Designing a nanobody against a Bacteroidia S23 ribosomal protein

The site on this S23 ribosomal protein from Bacteroidia poses a problem of mixed chemistry. Its largely helical surface sets acidic and basic side chains among aliphatic and aromatic ones, and a binder has to compensate for the water it strips from any polar group it covers. All structures and binding outcomes here are computed predictions, and none has been measured in an experiment.

The target sequence: MRNFEELRVWQDARLLVNDIYKMTATCKDYGFKDQIQRAAVSIMNNIAEGSESGSDPLFVRYLKIAKASCGEVRSMLFLCEDLHYCSADTAISLKNRAILISSSIQKLIEYLNKSNNQESKS

The starting nanobody: EVQLVESGGGLVQPGRSLTLSCAASGSISSDDDAGWYRQAPGKQRELVAAIQNKKTFYADSVKGRFTISRDNAKNSIYLQMNSLRPEDTALYYCARDGEEDGFLRYWGQGTQVTVSS

Here is the predicted structure of the unmutated complex.
Amino acid sequence: MRNFEELRVWQDARLLVNDIYKMTATCKDYGFKDQIQRAAVSIMNNIAEGSESGSDPLFVRYLKIAKASCGEVRSMLFLCEDLHYCSADTAISLKNRAILISSSIQKLIEYLNKSNNQESKS
Amino acid sequence: EVQLVESGGGLVQPGRSLTLSCAASGSISSDDDAGWYRQAPGKQRELVAAIQNKKTFYADSVKGRFTISRDNAKNSIYLQMNSLRPEDTALYYCARDGEEDGFLRYWGQGTQVTVSS
């Protein structure tokens, strides 16, 4: 298993987290800011923690948490737009990136589950 | 090992067009996800355009001006950049996700695009 820094899902999550922090830098709604920032960081950190967990089944468990956090970020971006904390175009762009990361996490989950099944054939 | 070679960068005036190309060598599937990223001096690398699961995605700042495309026969992806602006100035990188390693991203060395009068 390569280091988590080399995983595309981690790299994409890192870029999303940075953009969430940039978008919320001047936000005065501290509850919203705290919650969306925590959700975004949770994507990045659960991928890293899962990669370091030492087993593919544990990695899958962490990846499911990371995928759920993608959904939390996407949900809050609808609210972000409704409250005019960002432009509609910014919200759409960030939602689409969360969707792309979620899809990539799902592909990794399926890969790891397939590898576990392949183990039984040897 | 996969190698990616970008080309097509250069110095152009605002409002002009450029086409970036990224050719892959080595063992990589032409159906792999792919994307273009850019990094301006002193800034973080950002996603510009991507192809994932046959769908395209564009950064808000380039939507309507840039088009990503793929030519499977040449194992290449392209970025058509129209109506270029000074803020598009950056080192542009191609990225492709290798099929065999599953979840690693391969990067090219980048091609410079400079938009200046």
């Amino acid at each position: 298993m390569r280091n988590f820094e080399e995983l595309r899902v981690w790299q994409d999550a890192r870029l999303l987290v940075n953009d969430i922090y940039k978008m919320t830098a001047t936000c005065k709604d501290y509850g919203f800011k705290d919650q969306i920032q925590r959700a975004a960081v949770s994507i990045m950190n659960n991928i890293a923690e899962g990669s370091e967990s030492g087993s593919d089944p544990l990695f899958v468990r962490y990846l499911k948490i990371a995928k759920a956090s993608c959904g939390e970020v996407r949900s809050m971006l609808f609210l972000c737009e409704d409250l005019h904390y960002c432009s509609a175009d910014t919200a759409i762009s960030l939602k689409n990136r969360a969707i792309l990361i979620s899809s990539s996490i799902q592909k990794l989950i399926e890969y790891l589950n397939k590898s576990n099944n392949q183990e039984s054939k040897s | 090992e996969v190698q990616l070679v970008e080309s097509g960068g250069g110095l152009v005036q605002p409002g002009r067009s450029l086409t970036l190309s990224c050719a892959a060598s080595g063992s990589i599937s032409s159906d792999d996800d792919a994307g273009w990223y850019r990094q301006a001096p002193g800034k973080q690398r950002e996603l510009v355009a991507a192809i994932q699961n046959k769908k395209t995605f564009y950064a808000d700042s380039v939507k309507g001006r840039f088009t990503i495309s793929r030519d499977n026969a040449k194992n290449s992806i392209y970025l058509q950049m129209n109506s270029l602006r000074p803020e598009d100035t950056a080192l542009y990188y191609c990225a492709r996700d290798g099929e065999e390693d599953g979840f690693l991203r391969y990067w090219g060395q980048g091609t410079q695009v400079t938009v200046s009068s």

Residues are numbered sequentially along each chain, without an antibody numbering scheme.

Round 1. The binder takes two replacements, Phe57 to Met in CDR2 and Gly102 to Pro in CDR3. The starting design cannot be placed reliably on the target, so neither old residue has assignable contacts. The pair is expected to help and becomes the running best. Met57 lies against the target's Asn96, Arg97 and Leu100, and Pro102 against its Leu108 and Tyr111. Proline may stiffen the loop while flexible methionine adapts to the helix, but this round cannot divide the credit.

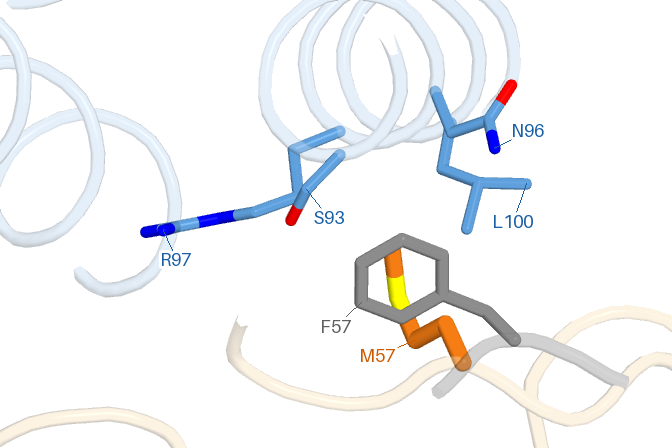
Binder Phe57 to Met, with the old side chain gray, the new one orange, and target Ser93, Asn96, Arg97 and Leu100 blue. These views use one predicted model apiece and draw its polar contacts as dashes; the text goes by what most predictions agree on, which may be fewer bonds.

Round 2. Arg105 to Gln changes a CDR3 residue that rests on target Arg8 and forms a salt bridge with Asp12. Predicted binding is stronger, and the replacement is kept. Gln105 touches target Leu7 and Arg8 and hydrogen-bonds to the Arg8 backbone. The pose shifts: binder Tyr37 gains hydrogen bonds to target Arg8 and Asp12, while binder Asp60 and Leu104 lose theirs to the target. The benefit may come from this whole rearrangement.

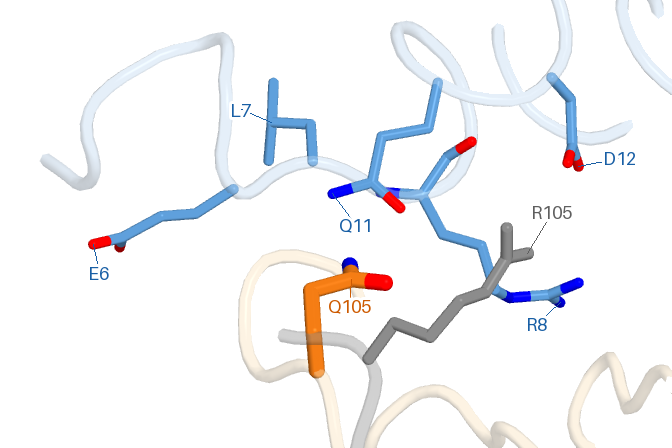
Binder Arg105 to Gln, beside target Leu7, Arg8 and Asp12.

Round 3. Pro102 to Gln replaces the binder ring that lies on target Leu108 and Tyr111. This is predicted to be severely damaging, so proline stays. No reliable pose remains, perhaps because glutamine loosens the loop and brings an amide to a nonpolar patch.

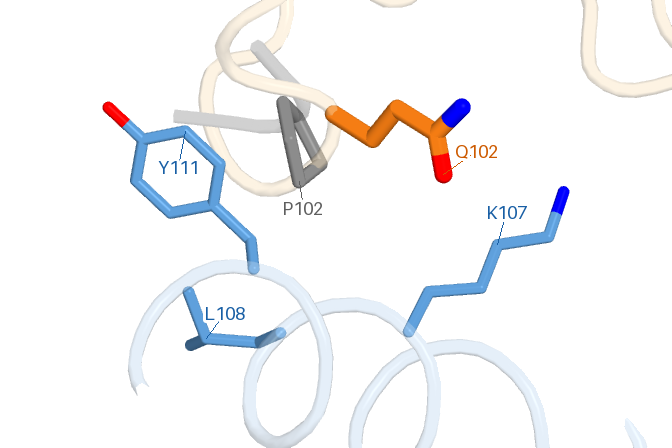
Binder Pro102 to Gln, beside target Lys107, Leu108 and Tyr111.

Round 4. Phe103 to Leu alters the next CDR3 residue, which nestles among target Leu7, Phe59, Leu108, Tyr111 and Leu112. By the model, the variant is far less likely to bind, and it is dropped. It has no dependable placement, which suggests that a smaller hydrophobic side chain cannot span this cluster.

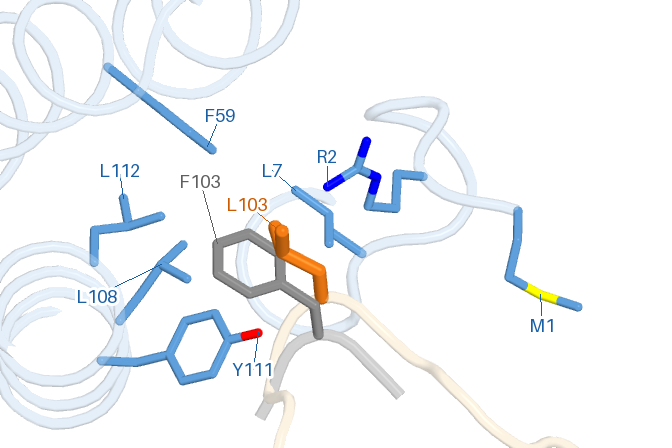
Binder Phe103 to Leu, among target Leu7, Phe59, Leu108, Tyr111 and Leu112.

Round 5. Glu100 to His changes a CDR3 residue that only grazes target Tyr111. The replacement is expected to hurt and is set aside. Histidine makes the same marginal contact, so the contacts do not explain the loss.

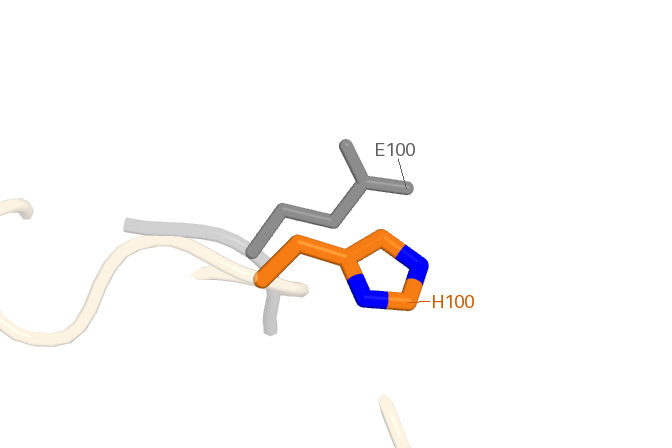
Binder Glu100 to His, with no target residue near enough to draw.

Round 6. Pro102 to Ala puts a methyl side chain where the binder's proline meets target Leu108 and Tyr111. Predicted binding is much weaker, and the running best stands. The model again finds no convincing pose. With both a polar and a nonpolar substitute faring badly, proline's ring shape or backbone restraint is probably what matters.

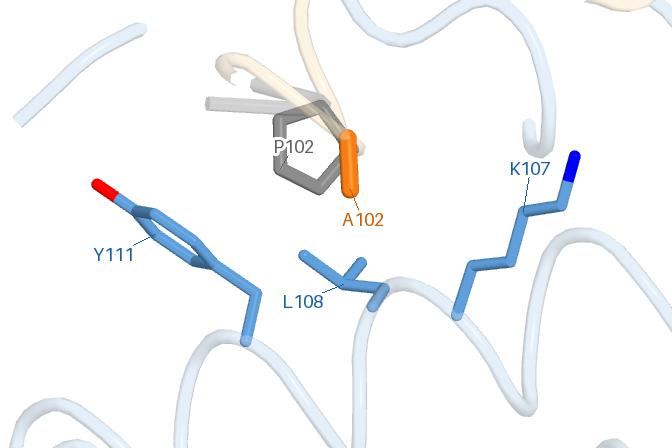
Binder Pro102 to Ala, near target Lys107, Leu108 and Tyr111.

Round 7. Glu100 to Trp and Gln105 to Asn come together in CDR3. The glutamate brushes target Tyr111, while the glutamine contacts Leu7 and Arg8 and bonds to the Arg8 backbone. The pair is predicted to impair binding greatly and is discarded. Trp100 still only skims Tyr111. Asn105 stays against Arg8 but bonds to the backbone of target Glu6 instead. Binder Phe103 loses target Leu112, and binder Trp107 loses Arg8. The shorter amide may pull the loop out of register, though the tryptophan could also be responsible.

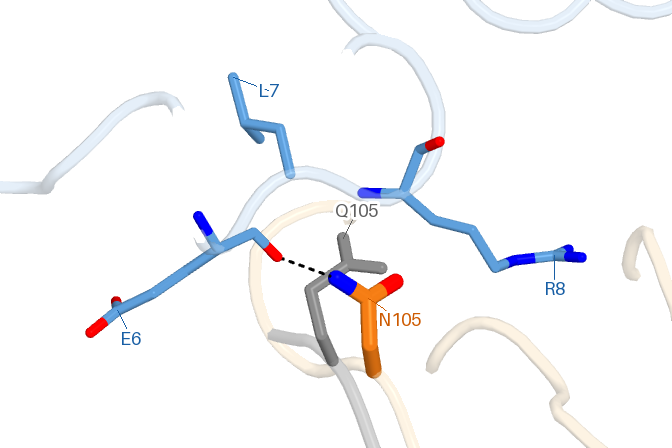
Binder Gln105 to Asn, beside target Glu6, Leu7 and Arg8.

Round 8. CDR1 receives Asp33 to His and Ala34 to Asp. Asp33 has a salt bridge to target Lys107, and Ala34 just reaches target Arg8. The combination is expected to hurt badly and is not kept. The nanobody no longer docks convincingly. Losing the salt bridge could contribute, as could a charge at position 34, which usually faces into the fold, but the effects cannot be separated.

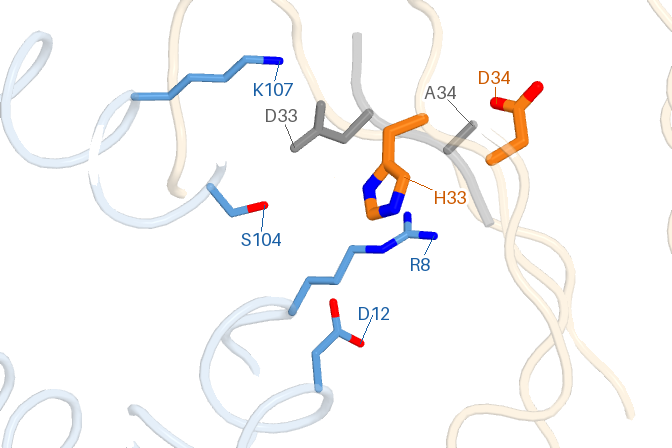
Binder Asp33 to His and Ala34 to Asp, with target Arg8, Asp12, Ser104 and Lys107.

Round 9. Asp33 to Gln, on its own, neutralizes the binder acid paired with target Lys107. Predicted binding is weaker, and the running best is unchanged. Gln33 contacts target Leu100 and hydrogen-bonds to Ser104, while binder Asp32 takes over the Lys107 salt bridge. Binder Gln52 loses its own bond to Ser104, so the two glutamines may be competing for one hydroxyl.

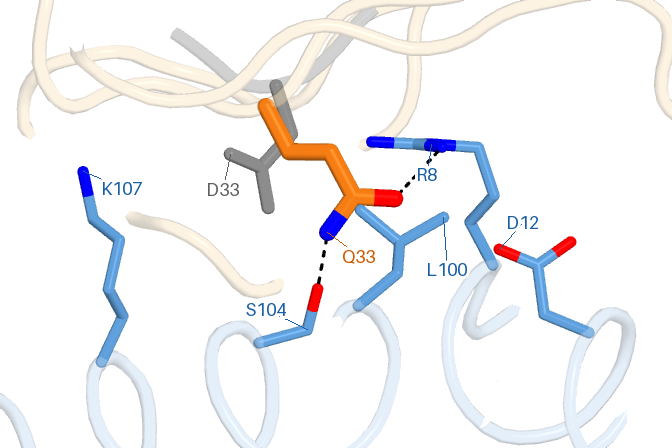
Binder Asp33 to Gln, with target Arg8, Leu100, Ser104 and Lys107.

Round 10. Phe103 to Ile offers a branched aliphatic side chain in place of the binder ring that contacts target Leu7, Phe59, Leu108, Tyr111 and Leu112. It is predicted to be highly damaging and is rejected. As with leucine, no trustworthy pose emerges, so hydrophobicity alone seems insufficient.

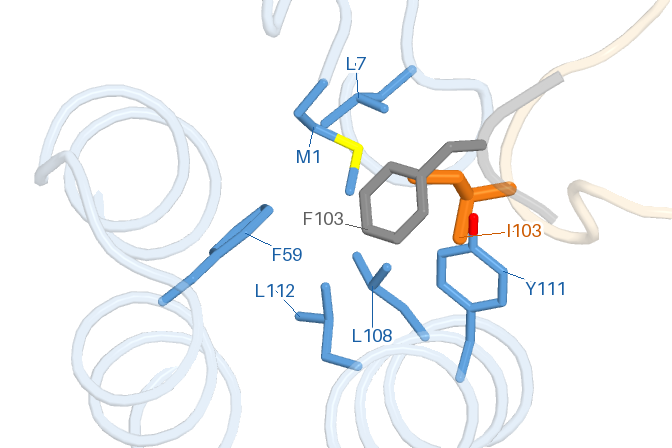
Binder Phe103 to Ile, among target Leu7, Phe59, Leu108, Tyr111 and Leu112.

Round 11. Asp97 to Glu lengthens the CDR3 acid that forms a salt bridge with target Arg8. The model makes this variant less likely to bind, so aspartate stays. Glu97 pairs with target Lys107 instead, and binder Gln105 loses its bond to the Arg8 backbone. New contacts to target Asn18 and Leu100 apparently do not make up for moving the charge.

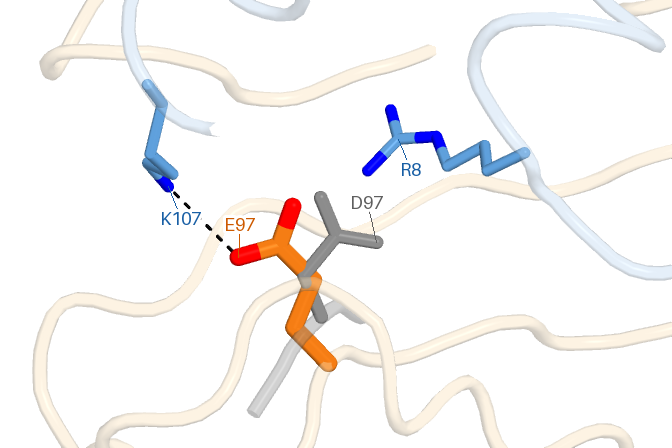
Binder Asp97 to Glu, with target Arg8 and Lys107.

Round 12. Phe103 to Ala removes the binder's ring from the target cluster around Phe59 and Leu108. Predicted binding is far weaker, and phenylalanine is retained. The complex cannot be modelled with confidence, presumably because a methyl group leaves most of that surface uncovered.

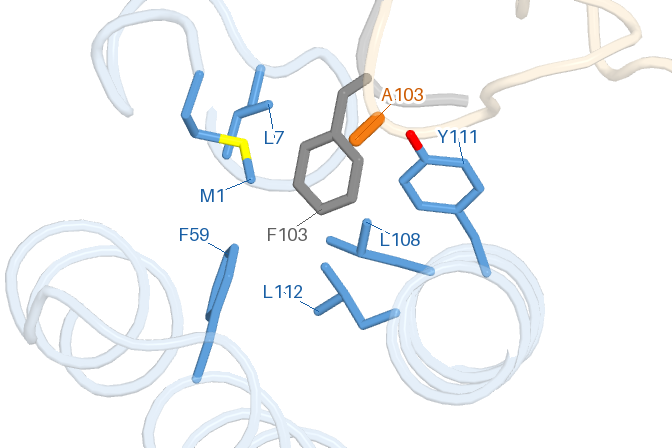
Binder Phe103 to Ala, among target Leu7, Phe59, Leu108, Tyr111 and Leu112.

Round 13. Gln105 to Lys exchanges the binder amide that sits by target Leu7 and bonds to the Arg8 backbone. This is expected to hurt greatly and is dropped. No credible pose is found. Lysine may be unable to reproduce the amide's bond and may be repelled by Arg8, although charge cannot be the whole story, since arginine here does support a pose.

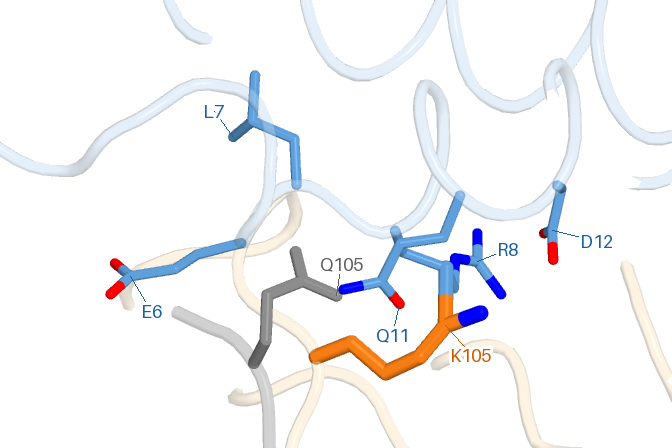
Binder Gln105 to Lys, beside target Leu7, Arg8 and Asp12.

Round 14. Asp33 to Tyr puts an aromatic ring in place of the CDR1 acid that pairs with target Lys107. The replacement is predicted to be strongly advantageous and gives the new running best. Tyr33 lies against target Arg8, and binder Asp60 regains its hydrogen bond to target Thr90. A few contacts go, including the bond from binder Tyr37 to Arg8. Aromatic rings pack well against arginine, often through a cation–π interaction, which could explain why tyrosine repays the lost salt bridge when glutamine does not.

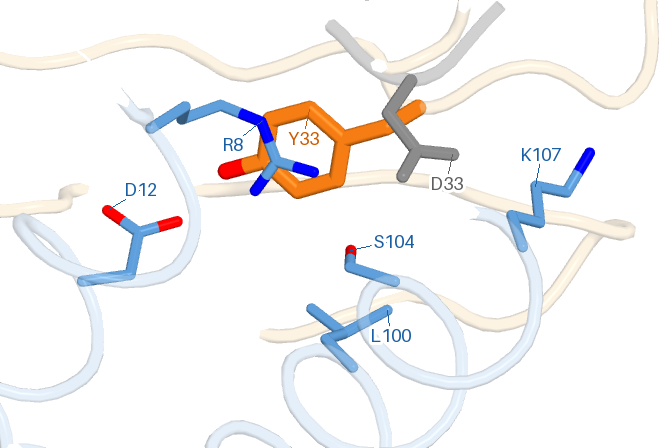
Binder Asp33 to Tyr, with target Arg8, Asp12 and Lys107.

Round 15. The binder takes Asp32 to Asn in CDR1, with Asn53 to Asp and Thr56 to Leu in CDR2. In the running best, Asp32 forms a salt bridge with target Lys107, Asn53 has no consistent partner, and Thr56 grazes target Asn96. The set is predicted to improve binding and is carried forward. Asp53 now supplies the salt bridge, Asn32 remains against Lys107, and Leu56 stays peripheral. Binder Asp101 also gains a hydrogen bond to target Tyr111. CDR2 may be the better place for the acid, but no single replacement can be credited.

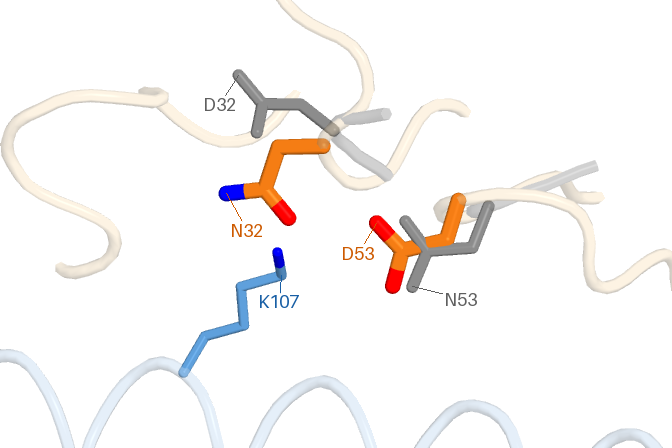
Binder Asp32 to Asn and Asn53 to Asp, around target Lys107.

Round 16. Gln52 to Leu in CDR2 accompanies Asp101 to Pro in CDR3. Gln52 contacts target Ser103 and Lys107 and hydrogen-bonds to Ser104, while Asp101 both touches and bonds to target Tyr111. The model finds the variant much less likely to bind, and neither change is kept. Both new residues preserve the packing but cannot make the hydrogen bonds. Binder Pro102 also loses target Leu108, and binder Arg45 its bond to target Gln11. Unsatisfied hydroxyls or a loop distorted by consecutive prolines could each be the cause.

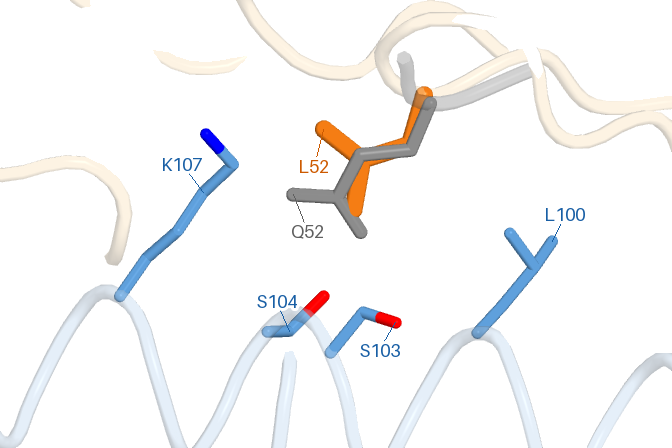
Binder Gln52 to Leu, near target Leu100, Ser103, Ser104 and Lys107.

Round 17. Asp97 to Gln removes the charge from the binder residue that lies against target Arg8 in a salt bridge. This is predicted to impair binding severely and is discarded. Gln97 only brushes Arg8 and Lys107. Binder Gln105 loses its bond to the Arg8 backbone and binder Asp101 its bond to target Tyr111, though both find other polar contacts. Taken with the glutamate result, this suggests that position 97 needs both a negative charge and a short reach.

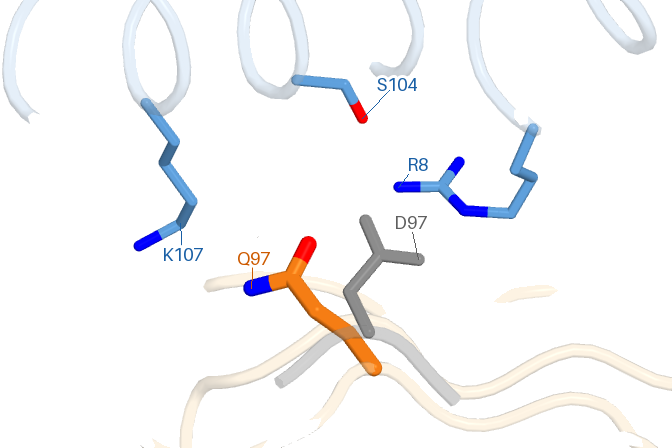
Binder Asp97 to Gln, with target Arg8, Ser104 and Lys107.

The best design overall comes from round 15, and its predicted binding is far stronger than that of the start, with a confidently modelled interface. It carries Asp32 to Asn, Asp33 to Tyr, Asn53 to Asp, Thr56 to Leu, Phe57 to Met, Gly102 to Pro and Arg105 to Gln.

The final sequence: EVQLVESGGGLVQPGRSLTLSCAASGSISSDNYAGWYRQAPGKQRELVAAIQDKKLMYADSVKGRFTISRDNAKNSIYLQMNSLRPEDTALYYCARDGEEDPFLQYWGQGTQVTVSS

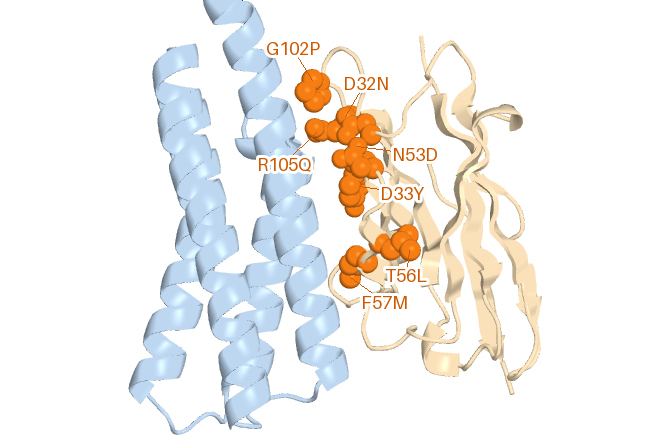
The whole final complex, with the target pale blue, the binder pale orange, and side chains that differ from the start as orange spheres.

The predictions favor a binder that covers the target's hydrophobic patch around Leu108 and Tyr111 with a rigid Pro102 and an aromatic Phe103. They also favor surrounding target Arg8 with the binder's Tyr33 ring, short Asp97 acid and neutral Gln105 amide. Support is less direct for binder Asp53 at target Lys107, Met57 near target Leu100, and the hydrogen bonds of binder Gln52 and Asp101, because those positions change only in combination. On the binder, the predictions argue against aliphatic side chains at 103, giving up proline at 102, a positive charge at 105, histidine at 100, glutamine at 33, and lengthening or neutralizing the acid at 97.